# Side-chain changes in a nanobody against an XRE family regulator

The target is an XRE family transcriptional regulator from an unclassified Pantoea.

Target sequence: MDGHTSPARFLAYLLTEHDISETQLCDRCGLDSDIAWAFLAGHLPVTQTLAEQLGTVFHSPGFWLTRQAIWMRARSDADAQAGCDGTPPC

Starting nanobody, numbered sequentially: EVQLQASGGGLVQAGGSLRLSCAASGSTSNIVYMAWYRQSPGKERELVAKSLDDRTEYADSVKGRFTISNDAAKNTVDLQMNSLKPEDTAVYYCNALLVRVTGSDYTRRGVWGQGTQVTVSS

Predicted structure:
Amino acid sequence: MDGHTSPARFLAYLLTEHDISETQLCDRCGLDSDIAWAFLAGHLPVTQTLAEQLGTVFHSPGFWLTRQAIWMRARSDADAQAGCDGTPPC
Amino acid sequence: EVQLQASGGGLVQAGGSLRLSCAASGSTSNIVYMAWYRQSPGKERELVAKSLDDRTEYADSVKGRFTISNDAAKNTVDLQMNSLKPEDTAVYYCNALLVRVTGSDYTRRGVWGQGTQVTVSS
């Protein structure tokens, strides 16, 4: 998985590939539906708590934390090249 | 501190249209999304629509008749209500969800505007 796929976009991909709704995701991992909605829109970072929740359904907590770190690094590199200010979701 | 100001309510005949508008002011940087709720007498407050960027969600009862739109630069959210029915009569409330990362989790808070009455007569 390349570093340009945000954790939110990757989660959306997994939901589509596994035919899981946002409601089902929230029910399975105890995730607040408003948080899920905002996260999938790309407006929230992966936190430790979110990583633990997502890791009960897909992969592991470490996977989600690593995806966040890779994404932030890739954005920082791209921002330096493109002149963006580095504020997500740039 | 975030404050929400709603406007645009009123009395309209069935089949008519109204446009509600809500503007957020104050410390708006933590606003994640904005929404419209409504509450009819004797009923619980229900989500009508919510919007963030290109993502929208509607109550089944308003799909195809109501359209939510947002302007992130102005921190506004509008609700265009077409083909209004008497059943749409309610107090409509603007809502904003604020989220901040604190430590290893999120802290979230909802903010509500003053209600605006929409009355649809037969």

All structures and outcomes described here were computed, not measured.

## 1. Y106H/R108G

The binder's Tyr106 lay against target Ile35, Leu44, Thr47 and Leu50 and hydrogen-bonded to the Pro45 backbone. Its CDR3 neighbour Arg108 formed salt bridges with target Asp32 and Asp34 and touched Ile35. The predicted effect was negative, so the starting design remained the template.

His106 hydrogen-bonded to target Thr47 but lost Ile35, Leu44 and Pro45, while Gly108 gave up the salt bridges. Either loss could have been responsible.

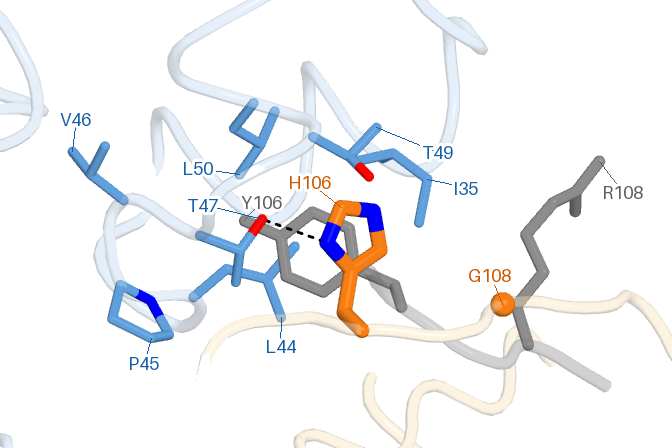
Y106H/R108G near target Ile35, Leu44 and Thr47, with old side chains gray, new ones orange and target residues blue. Each close-up shows one of several predicted models, with close polar atoms joined by dashes; the description keeps to bonds found in a majority of the models.

## 2. L52W/Y106F

Leu52 in CDR2 rested on target Trp37, Ala41 and His43, and Tyr106 bonded to the target's Pro45 backbone. By the model, this variant was less likely to bind.

Trp52 kept only His43, while Phe106 retained the ring's packing without the hydrogen bond. Excess bulk at 52, the missing hydroxyl at 106, or both may explain the result.

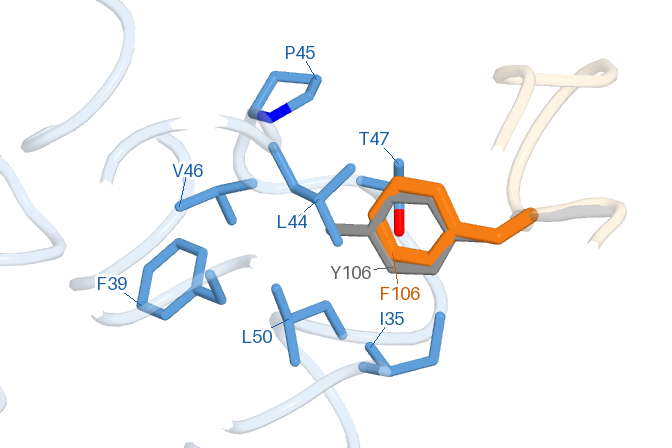
Y106F among target Ile35, Leu44, Pro45 and Leu50.

## 3. Y33I

In CDR1, Tyr33 contacted target Asp34 and Trp37 and hydrogen-bonded to the aspartate. The change had a positive predicted effect and entered the template.

Ile33 touched the same residues without the hydrogen bond. A compact hydrophobic side chain may simply have fitted better beside Trp37, though the contacts alone do not explain the gain.

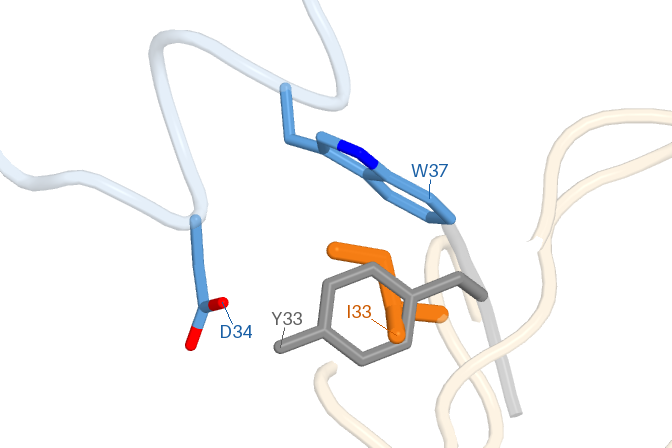
Y33I beside target Asp34 and Trp37.

## 4. L52I/T102S

The template's Leu52 now met target Trp37, Ala38, Ala41 and His43, while Thr102 in CDR3 had no consistent partner. The model made this variant more likely to bind, and both changes were carried forward.

Ile52 covered the same patch, and Ser102 also lacked a lasting contact. Isoleucine's branching may suit this largely nonpolar surface, but neither change was tried alone.

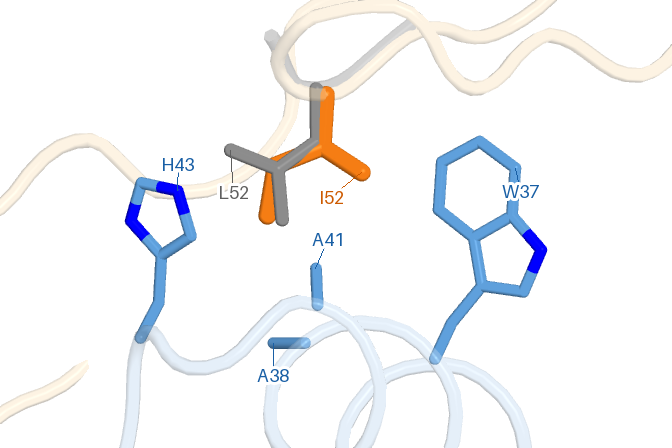
L52I against target Trp37, Ala38, Ala41 and His43.

## 5. R108K

In this template, Arg108 paired only with target Asp32. The predicted effect was neutral, and arginine stayed.

Lys108 bridged to target Asp32 and Asp34 and touched Ile35. The added contacts brought no clear benefit, perhaps because surface ion pairs compete with water.

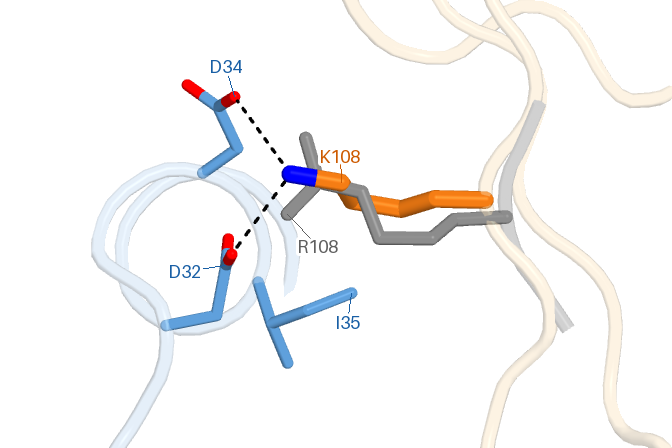
R108K near target Asp32, Asp34 and Ile35.

## 6. Y106D

The binder's Tyr106 still lay among target Ile35, Leu44, Thr47 and Leu50, bonded to the Pro45 backbone. With aspartate there, the nanobody was far less likely to bind, by the model.

Asp106 reached only Thr47, and binder Arg55 and Val99 lost contacts too. Replacing a ring with a short, charged group probably left the hydrophobic patch uncovered.

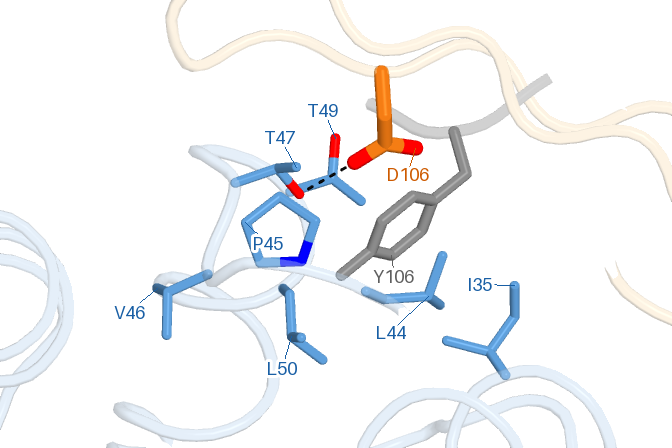
Y106D with target Ile35, Leu44, Thr47 and Leu50.

## 7. E57K/T107V

Glu57 in CDR2 only grazed target Trp37, and Thr107 in CDR3 made no persistent contact. The predicted effect was positive, so both changes joined the template.

Lys57 lay against Trp37 and took over the salt bridge to target Glu22 from binder Arg55, whose hydrogen bond moved from the backbone of target Trp37 to that of Leu40. Val107 found no regular partner. Reversing the charge near Glu22 is the likelier explanation, although a contribution from valine cannot be excluded.

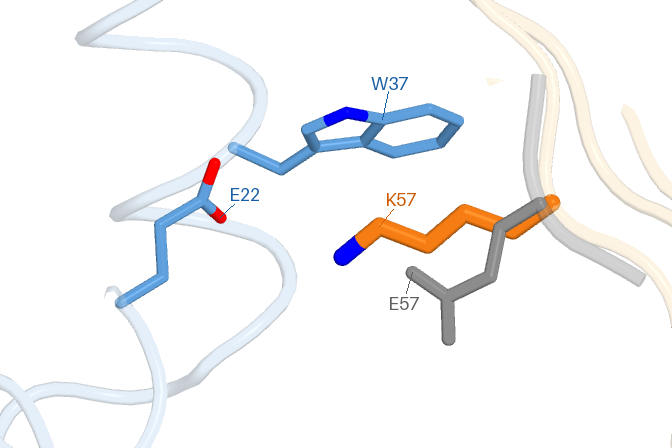
E57K beside target Glu22 and Trp37.

## 8. S51L/R55Y

Ser51 in CDR2 brushed target Trp37, while neighbouring Arg55 lay over target Trp37 and Ala41 and bonded to the Leu40 backbone. Binding was modelled as about equally likely, and the template was unchanged.

Leu51 remained peripheral, and Tyr55 kept the packing without the hydrogen bond, suggesting that this bond was dispensable.

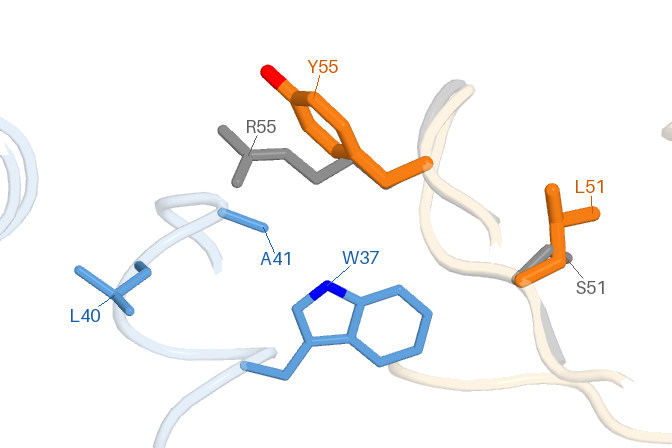
S51L/R55Y near target Trp37, Leu40 and Ala41.

## 9. D105V

Asp105 in CDR3 leaned on target Thr49. The change made no real predicted difference and was not kept.

Val105 only skimmed target Thr47 and Thr49, while binder Ser104 gained a backbone hydrogen bond to Thr47. This stretch of the loop probably depends mostly on its main chain.

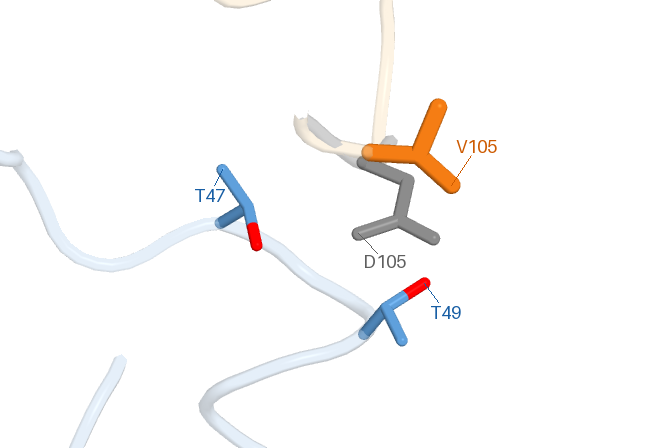
D105V beside target Thr47 and Thr49.

## 10. S51N

The binder's Ser51 had only a glancing contact with target Trp37. By the model, the variant was neither more nor less likely to bind, and serine stayed.

Asn51 was just as marginal, presumably too far out for its amide to matter.

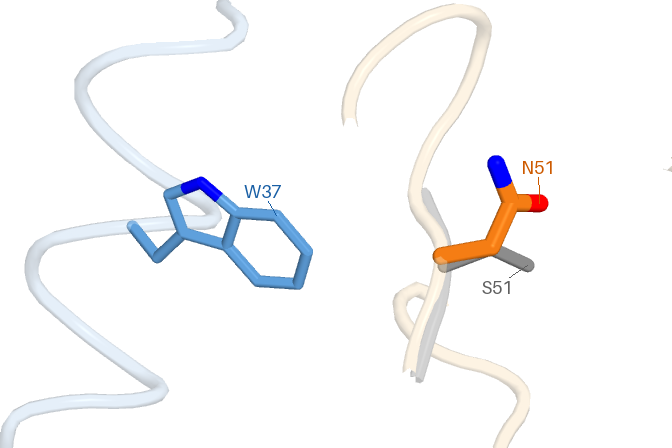
S51N next to target Trp37.

## 11. R108L

The template's Arg108 touched target Ile35 and formed a salt bridge with Asp32. Leucine was neutral in its predicted effect and was not adopted.

Leu108 kept only the Ile35 contact. Together with the lysine variant, this suggests that charge at 108 contributed little.

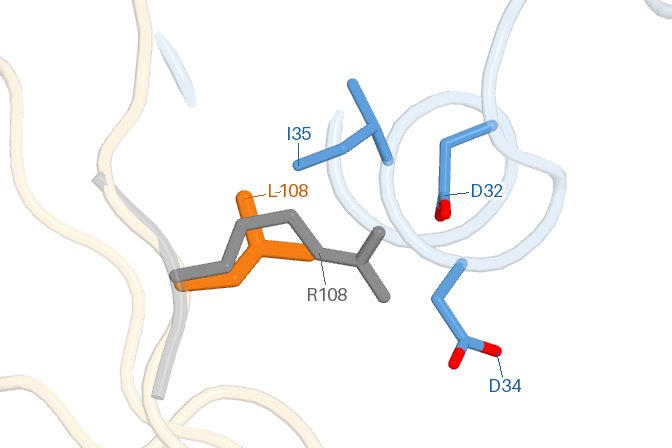
R108L near target Asp32, Asp34 and Ile35.

## 12. I52Y/V99F

The binder's Ile52 sat on target Trp37, Ala38, Ala41 and His43, and Val99 in CDR3 on target Ile35 and Leu44. The predicted effect was strongly negative.

Tyr52 lost His43, Phe99 extended to target Asp34, and binder Lys57 ceded target Glu22 to Arg55. The larger rings may have crowded a close fit, but their separate effects are unknown.

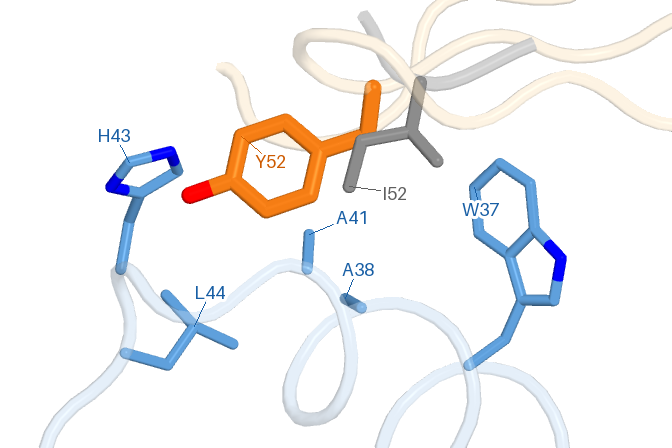
I52Y against target Trp37, Ala38, Ala41 and His43.

## 13. D105N

The binder's Asp105 rested against target Thr49. The amide version was about as likely to bind, by the model, so aspartate remained.

Asn105 hydrogen-bonded to Thr49, and binder Ser104 and Arg108 gained polar contacts. As with valine, the side chain at 105 seemed to matter little.

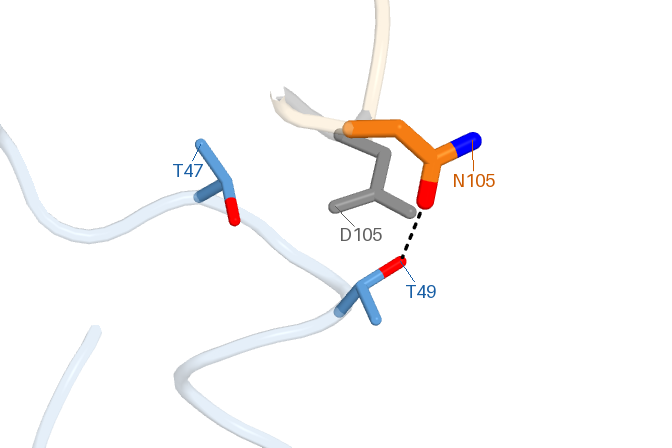
D105N beside target Thr47 and Thr49.

## 14. D53Y/L97I

Asp53 in CDR2 hydrogen-bonded to target His43, and Leu97 in CDR3 touched target Asp34. Together the changes left the nanobody less likely to bind, by the model.

Tyr53 met His43 without the hydrogen bond, and Ile97 still touched Asp34. Binder Arg55 again replaced Lys57 at target Glu22. The lost histidine bond is a plausible cause, though it was not isolated.

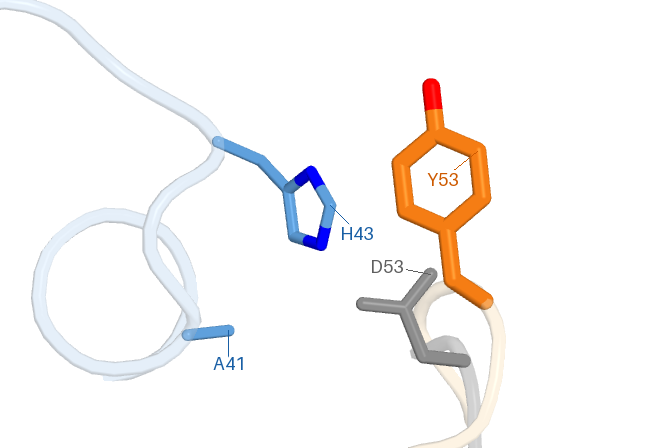
D53Y near target Ala41 and His43.

## 15. D105N/Y106E

The binder's Asp105 contacted target Thr49, while its Tyr106 covered the target patch around Ile35, Leu44 and Leu50. A large negative effect was predicted.

Glu106 touched Ile35 and bonded to target Thr47 but lost Leu44, Pro45 and Leu50. Asn105 bonded to Thr49, whose main-chain pairing with binder Ser104 disappeared. Since D105N alone was neutral, the damage most likely came from trading the ring for a carboxylate.

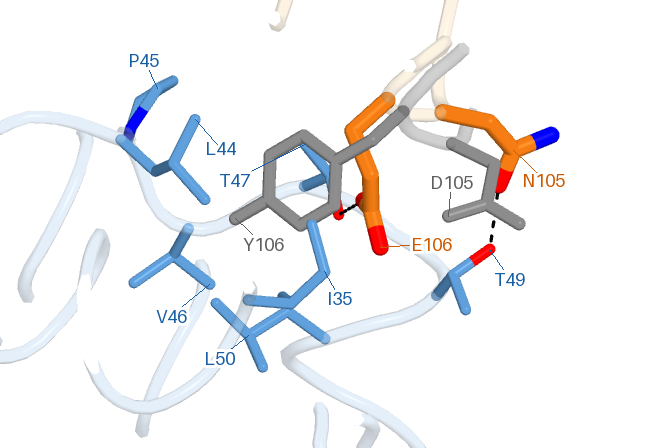
D105N/Y106E with target Ile35, Leu44, Thr47 and Thr49.

## 16. I52V/Y106Q

The template's Ile52 touched target Trp37, Ala38, Ala41 and His43, and its Tyr106 spanned target Ile35, Leu44, Thr47 and Leu50. The model found this variant much less likely to bind.

Val52 lost Ala38, Gln106 held only Thr47, and the salt bridge from binder Lys57 broke. Glutamine is uncharged, so loss of the ring may be the common problem at 106, although valine could have added to it.

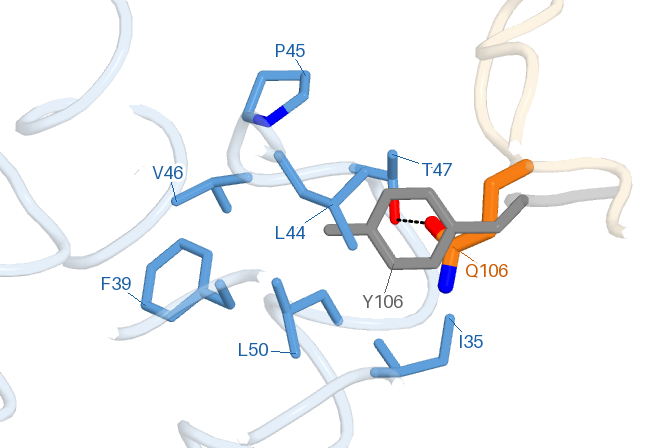
Y106Q among target Ile35, Leu44, Thr47 and Leu50.

## The final design and what the target wants

The best design was variant 7, carrying Y33I/L52I/E57K/T102S/T107V. By the model it was far more likely to bind than the start, and its interface was confidently predicted.

Final sequence: EVQLQASGGGLVQAGGSLRLSCAASGSTSNIVIMAWYRQSPGKERELVAKSIDDRTKYADSVKGRFTISNDAAKNTVDLQMNSLKPEDTAVYYCNALLVRVSGSDYVRRGVWGQGTQVTVSS

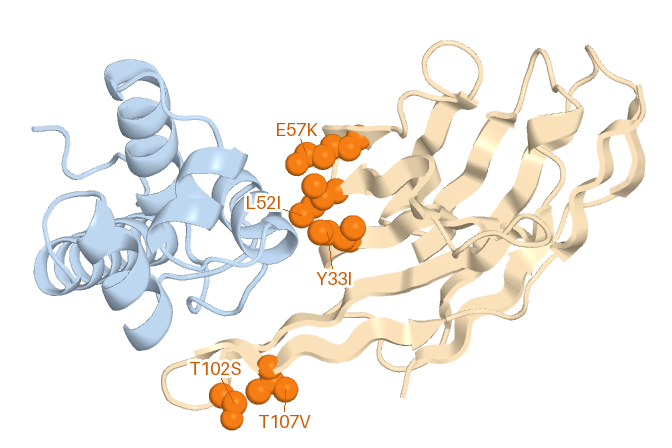
The final complex, with the target pale blue, the binder pale orange and side chains that differ from the start as orange spheres.

The predictions favor tyrosine at binder position 106, covering target Ile35, Leu44 and Leu50 while bonding to the Pro45 backbone. In the best design, binder Val99 shared that patch and Ser104 paired with the target main chain at Gln48 and Thr49.

Around target Trp37, they favor compact hydrophobic residues: isoleucine at binder 33 and probably at 52. On the polar rim, they appear to favor binder Lys57 facing target Glu22 and binder Asp53 facing target His43. Binder Lys50 paired with target Asp34 but was never varied.

Binder positions 51, 55, 105 and 108 tolerated substitutions, and extra polar contacts at the last two gained nothing. Above all, the predictions argue against acidic or small polar residues at 106. Less certainly, because these came paired with other changes, they also argue against bulky aromatics at 52, 53 and 99.